# Tuning a Minibinder Against the L,D-Transpeptidase YkuD

The starting design is a helical minibinder of 73 residues that lays its third helix against the target, the L,D-transpeptidase YkuD from Verrucomicrobiota.

Target sequence: MSFDPRHLSPLPSIPEGIWFHVSIWEQKVRVLRHQEPIWEALVSTALLGCGEEPESHRTPRGWHFVCEKIGEGAPLGTEFRGRRPTGFLWTPDAPFFEESLILTRILWLAGMEPRNLTTRERHIYFHGTNREDAIGKPMSKGCICLRNEEMVELFEFASVGTRVLIEEGGRLL

Starting design: SEEEELKREFEELQKKIADNLRNGKYEDAVDVFLELKDKFDLTIEEAFTVLFRVRDLYGLADSKVQYIIDKFA

Backbone model:
């Protein structure tokens, strides 16, 4: 067995504080305090399903944490590129644009398990999207997209270090 | 073996970080955090992964790790 200090000991299965659960099957994110769900929203995860391979365009499974929060105080619909505001402000009245924009807020994820240690460098985020029409069904290239107003709400629950579980199956959790 | 020794040293440093944080010895915890980062040739991002694992393994409140986050943010 190779030694990797980032996953040497098992993690508790239920965090004590605030944590997030993403069910790919349900296309839903929940915020929990220990075992109590306190908020939920529909999401759009990867069109191609789950996967941890670099450049697979799949949503990675397993335990993650929020490694950075970007967009504090930005207006709803603020577009980001390279994690910096572009100056463009999307509104629901904008013409349809098929490509999902990174809007409103970014919660950048880092993996905590051997299978998903590449998540951060793959730039997997929670973020708002112009494709609010697709929320509730898989559409993304790996990120976890939300409606913009709900993305603001999710952002307020997160801190750097908030644990995030992403699961493929899901109606049982 | 060398791998078993490295694992033991890693676990000892993790415990030392946790003990210092629990006791409010935050500057000492930073010193051990940096010692662990250097010893195992970790990037700062990798070291944060270890920090959050230490928090969770040792049942530390989020506030206990905040000093280290703020120091390197």
């Amino acid at each position: 067995m190779s030694f990797d200090p980032r996953h040497l000991s098992p993690l508790p299965s239920i965090p004590e504080g605030i944590w997030f659960h993403v069910s790919i099957w349900e296309q839903k994110v929940r915020v929990l305090r220990h075992q109590e769900p306190i908020w939920e929203a529909l999401v759009s995860t990867a069109l191609l399903g789950c996967g941890e391979e670099p450049e697979s365009h799949r949503t990675p499974r397993g335990w993650h944490f929020v490694c950075e929060k970007i967009g504090e105080g930005a207006p709803l619909g603020t577009e980001f590129r390279g994690r910096r505001p572009t100056g463009f402000l999307w509104t629901p009245d904008a013409p349809f644009f098929e490509e999902s924009l990174i809007l409103t807020r970014i919660l950048w994820l880092a993996g905590m398990e051997p299978r998903n240690l590449t998540t951060r460098e793959r730039h997997i985020y929670f973020h708002g999207t112009n494709r609010e029409d697709a929320i509730g069904k898989p559409m993304s290239k790996g990120c976890i997209c939300l409606r913009n107003e709900e993305m603001v709400e999710l952002f307020e629950f997160a801190s750097v270090g908030t644990r995030v579980l992403i699961e493929e199956g899901g109606r049982l959790l | 073996s060398e791998e078993e020794e490295l694992k033991r040293e890693f676990e000892e440093l993790q415990k030392k970080i946790a003990d210092n944080l629990r006791n409010g010895k935050y500057e000492d915890a930073v010193d051990v955090f940096l010692e662990l980062k250097d010893k195992f040739d970790l990037t700062i991002e990798e070291a944060f992964t270890v920090l959050f694992r230490v928090r969770d393994l040792y049942g530390l409140a989020d506030s206990k790790v905040q000093y280290i986050i703020d120091k390197f943010a």

Binder Thr49 and Phe52 rest on target Phe65, a strand residue. On either side, binder Glu45 and Asp56 form salt bridges with target Arg120 and Arg163, respectively. All structures and outcomes here are computed, and none has been tested in the laboratory.

## Variant 1: Leu6 to Val

What happens when Leu6, in the binder's first helix, becomes the smaller Val?

Result: The variant ties with the starting design in silico, so the start remains the running best. Leu6 has no lasting contact with the target, and Val6 touches target His7 to no evident benefit.

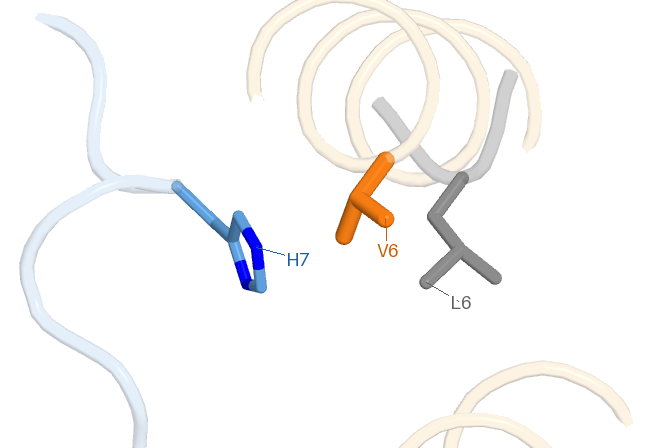
Leu6 to Val, with the old side chain in gray, the new one in orange and target His7 in blue. Only one of the repeated predictions is pictured each time, with dashes for its possible hydrogen bonds; the text follows the consensus of the predictions, so the two can differ.

## Variant 2: Leu6 to Ala and Phe48 to Glu

How does the binder fare with Ala for Leu6 and, in helix 3, Glu for Phe48?

Result: It underperforms badly in silico and is dropped. The model can no longer place it reliably on the target. Phe48 only grazes target Phe65, but a charge beside that ring may be costly; neither mutation is tested alone.

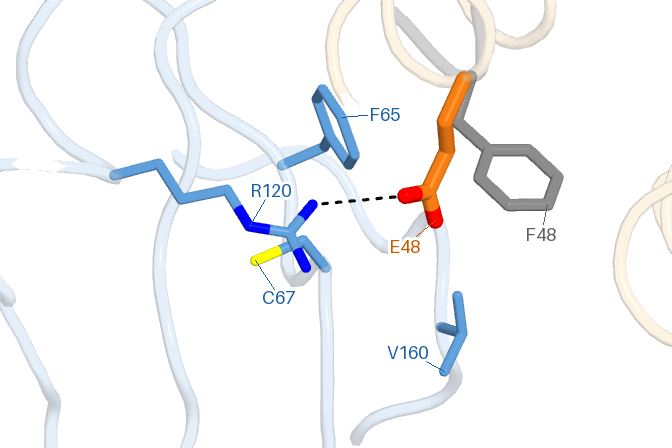
Phe48 to Glu, with target Phe65, Cys67, Arg120 and Val160.

## Variant 3: Thr49 to Val

What follows from changing binder Thr49, in helix 3, to the similarly shaped Val?

Result: This variant outperforms the start in silico and becomes the running best. Val49 keeps the contact with target Phe65 and adds Met112, probably because a methyl suits these nonpolar neighbors better than a hydroxyl.

The binder also shifts, bringing its Glu3, Phe40 and Leu42 against target Ser2, Pro5 and Arg6, respectively. Binder Phe52 and Arg53 give up some contacts.

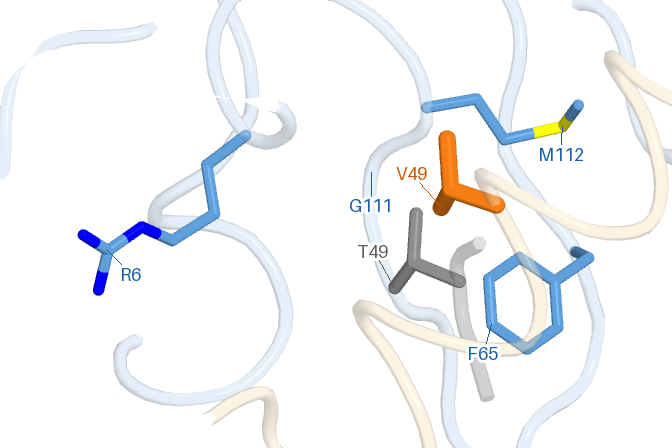
Thr49 to Val, with target Arg6, Phe65, Gly111 and Met112.

## Variant 4: Phe48 to Ile

Does it matter if binder Phe48 becomes Ile?

Result: By the model, binding is about as likely as before, and Phe48 stays. Both side chains lie against target Phe65, suggesting that a nonpolar group serves here with or without a ring.

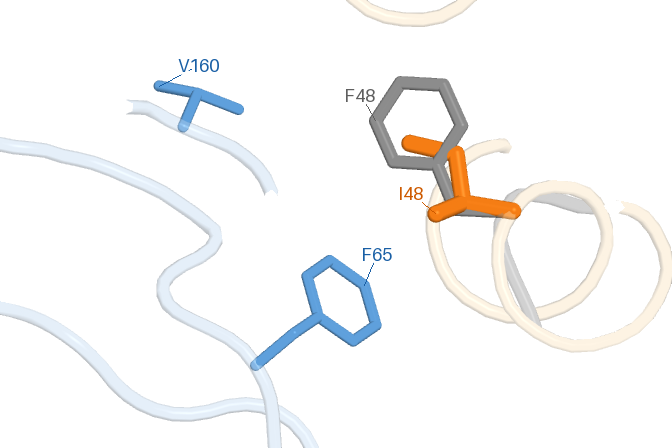
Phe48 to Ile, beside target Phe65 and Val160.

## Variant 5: Phe10 to Gln

What is the effect of replacing binder Phe10, in helix 1, with Gln?

Result: The model finds this variant far less likely to bind, so it is discarded. Phe10 nestles among target Phe3, Pro5 and Leu8, whereas with Gln no dependable binding arrangement emerges. A polar amide is presumably a poor substitute in this hydrophobic cluster.

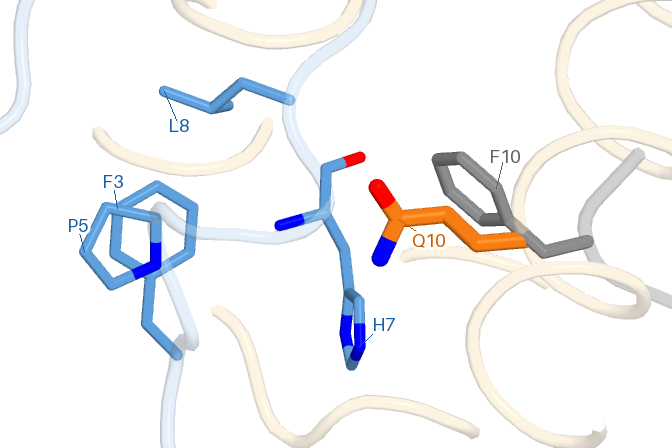
Phe10 to Gln, with target Phe3, Pro5, His7 and Leu8.

## Variant 6: Leu6 to Glu and Glu45 to Tyr

What if binder Leu6 becomes Glu while Glu45, in helix 3, becomes Tyr?

Result: The pair outperforms the running best in silico, and both mutations join Val49. Where Leu6 only brushes target Phe3, Glu6 hydrogen-bonds to its backbone. Tyr45 trades a salt bridge with target Arg120 for a hydrogen bond, stays on Phe65 and reaches Cys67 instead of Ala110.

Binder Arg55 and Asp56 also gain salt bridges to target Glu16 and Arg163, respectively. A ring with a polar tip plausibly suits the mixed surface around position 45, but neither mutation can take sole credit.

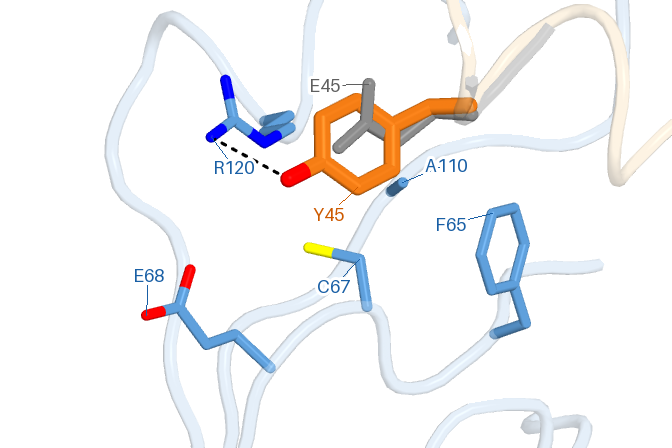
Glu45 to Tyr, with target Phe65, Cys67, Glu68, Ala110 and Arg120.

## Variant 7: Glu6 to Leu and Val49 to Pro

How does returning binder Glu6 to Leu, with Pro for Val49, compare?

Result: The prediction is essentially unchanged, and neither mutation is kept. Leu6 leans on target Phe3 in place of the hydrogen bond, and Pro49 meets target Phe65 and Met112 just as Val does. Proline often strains helices, but its nonpolar ring appears acceptable in this pairing.

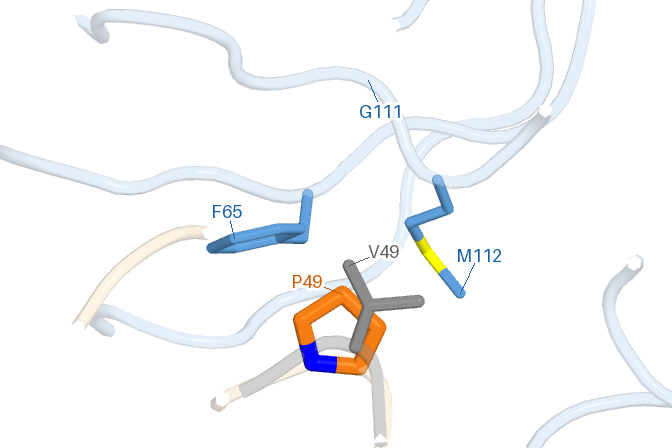
Val49 to Pro, with target Phe65, Gly111 and Met112.

## Variant 8: Gln66 to Ser

What comes of changing binder Gln66, in helix 4, to Ser?

Result: In silico, the variant underperforms by a wide margin, so Gln66 stays. Gln hydrogen-bonds to the backbone of target Val160, which Ser is probably too short to reach. Binder Arg55 and Asp62 also lose their bonds to target Glu16.

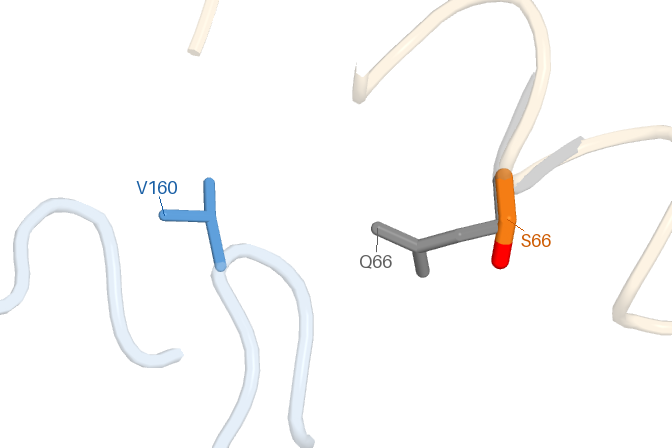
Gln66 to Ser, beside target Val160.

## Variant 9: Glu3 to Lys and Phe40 to Tyr

How does the binder respond to Lys for Glu3 in helix 1 and Tyr for Phe40 in helix 2?

Result: It comes out level in silico, and the running best stands. Lys3 keeps target Phe3 but loses Ser2, while Tyr40 keeps target Pro5 but loses Met1 and Phe3. The lost contacts, at the very start of the target chain, seem dispensable.

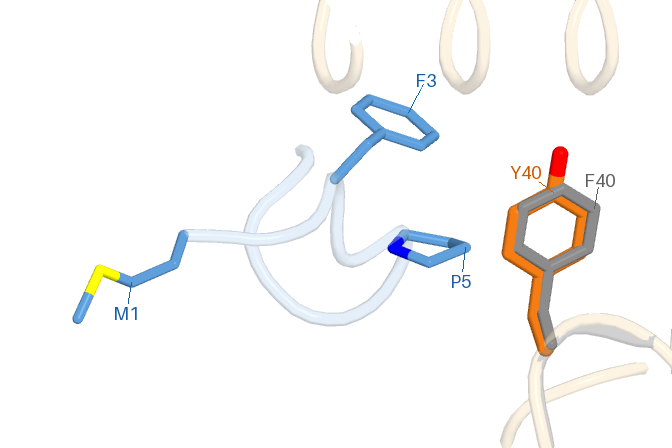
Phe40 to Tyr, with target Met1, Phe3 and Pro5.

## Variant 10: Phe52 to Val

What happens when binder Phe52, in helix 3, becomes Val?

Result: Binding becomes far less likely, by the model, and the mutation is rejected. Phe52 spans target Phe65, Met112, Gly161 and Arg163, but Val reaches only Phe65 and Met112. Binder Tyr45 also slips off Phe65. Nonpolar character alone seems insufficient without the ring's reach.

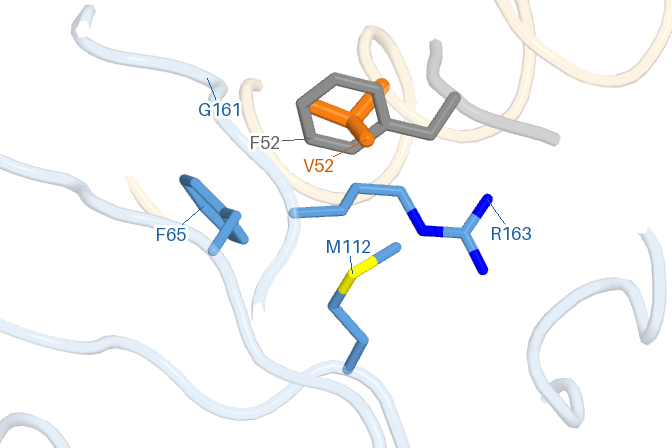
Phe52 to Val, with target Phe65, Met112, Gly161 and Arg163.

## Variant 11: Lys7 to Tyr and Phe40 to Met

Where does the binder stand with Tyr for Lys7, in helix 1, and Met for Phe40?

Result: The model rates it on a par with the running best, which is retained. Tyr7 touches target Phe3 as Lys does, and Met40 holds only target Pro5. Position 40 appears to accept various bulky side chains that meet this proline.

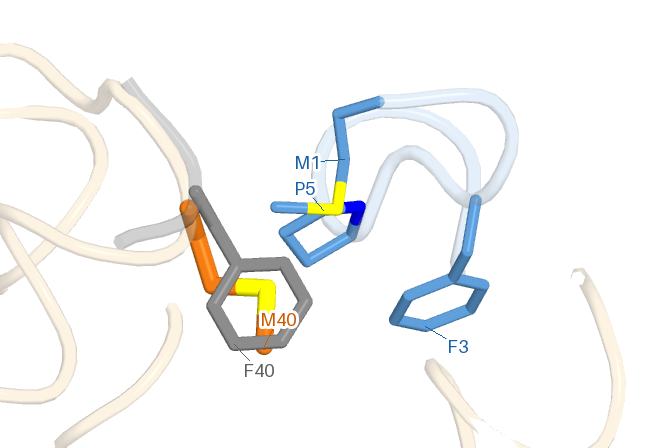
Phe40 to Met, with target Met1, Phe3 and Pro5.

## Variant 12: Lys7 to Glu

What does reversing the charge of binder Lys7, to Glu, do?

Result: It makes no appreciable difference in silico, and Lys7 stays. Either residue rests against target Phe3, so the contact probably relies on the side chain's carbon stem more than its charge.

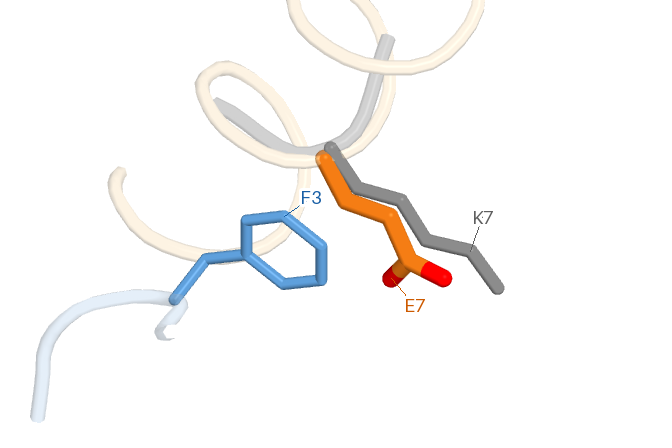
Lys7 to Glu, beside target Phe3.

## Variant 13: Arg55 to Lys and Asp62 to Glu

What if binder Arg55 in helix 3 becomes Lys and Asp62 in helix 4 becomes Glu?

Result: The variant is more likely to bind, by the model, and takes over as the running best. Lys55 keeps the salt bridge to target Glu16, and Glu62 keeps the one to target Arg163. Gone are the like-charge approaches of binder Arg55 to target Arg163 and of binder Asp62 to target Glu16.

Reduced repulsion may outweigh the losses, which include position 62's hydrogen bonds with target Glu16 and Gly17 and binder Asp56's salt bridge. The two mutations' contributions cannot be separated.

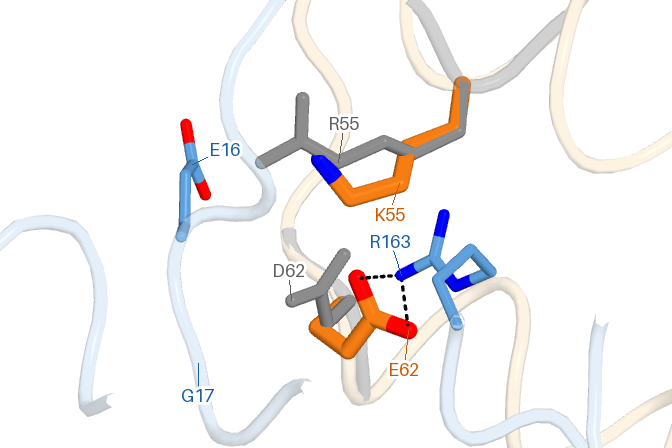
Asp62 to Glu and Arg55 to Lys, with target Glu16, Gly17 and Arg163.

## Variant 14: Tyr45 to Ile and Gln66 to Met

How does the binder do with Ile for Tyr45 and Met for Gln66?

Result: It underperforms the running best in silico and is set aside. Ile45 still touches target Phe65 and Arg120 but loses Cys67 and the hydrogen bond to Arg120. Met66 merely skims target Val160, with no bond to its backbone. Either mutation, or both, could explain the decline.

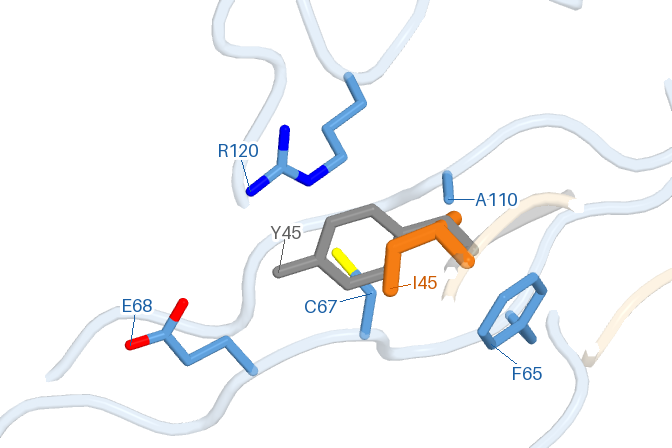
Tyr45 to Ile, with target Phe65, Cys67, Glu68, Ala110 and Arg120.

## Variant 15: Glu3 to Ser and Asp56 to Glu

What follows when binder Glu3 becomes Ser and Asp56, in helix 3, becomes Glu?

Result: Predicted binding holds steady, and neither mutation is adopted. Ser3 exchanges contacts with target Ser2 and Phe3 for a hydrogen bond to the Met1 backbone. Glu56, like Asp, touches target Leu11 and hydrogen-bonds to Ser13.

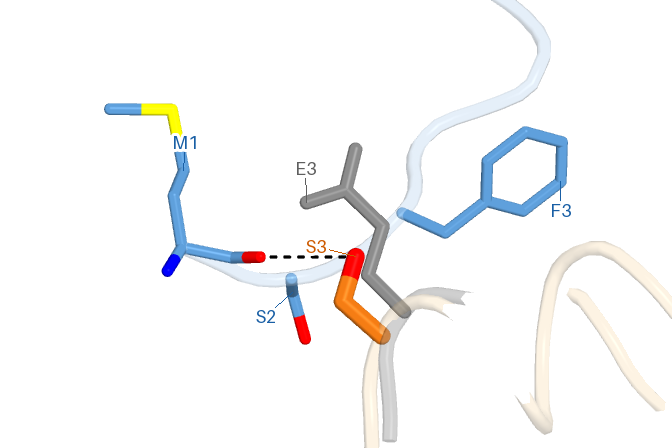
Glu3 to Ser, with target Met1, Ser2 and Phe3.

## What this target wants from a binder

The best design overall is variant 13, which far outperforms the start in silico. It carries Leu6 to Glu, Glu45 to Tyr, Thr49 to Val, Arg55 to Lys and Asp62 to Glu.

Final design: SEEEEEKREFEELQKKIADNLRNGKYEDAVDVFLELKDKFDLTIYEAFVVLFRVKDLYGLAESKVQYIIDKFA

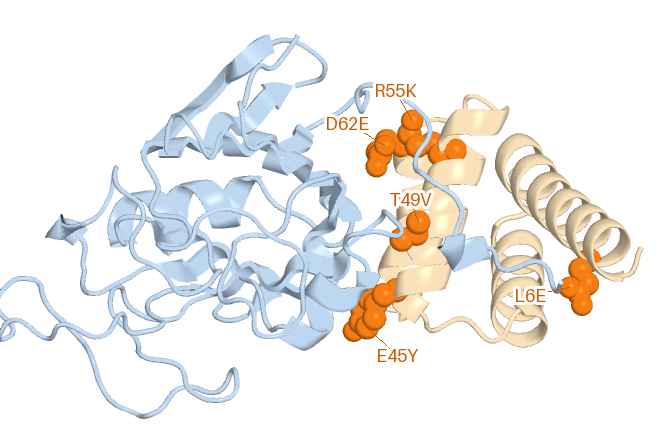
The final complex, with the target in pale blue, the binder in pale orange and side chains that differ from the start as orange spheres.

The predictions favor nonpolar cover for target Phe65 and Met112, supplied by a large ring at binder position 52, a compact nonpolar residue at 49 and a hydrophobic one at 48. A second hydrophobic anchor, binder Phe10, sits among target Phe3, Pro5 and Leu8.

Around these anchors, they favor a polar side chain at binder position 66, such as Gln, long enough to bond to the target's Val160 backbone. They also favor binder Tyr45 against target Arg120, and binder Lys55 and Glu62 paired with opposite charges and clear of like ones, although that evidence comes from double mutations. Binder positions 3, 6, 7, 40 and 56 look more forgiving.

The changes to avoid, by the model, are shrinking binder Phe52 or Gln66 and making Phe10 polar. Placing a charge at 48 and removing the hydrogen-bonding groups at 45 and 66 also look unfavorable, though less certainly.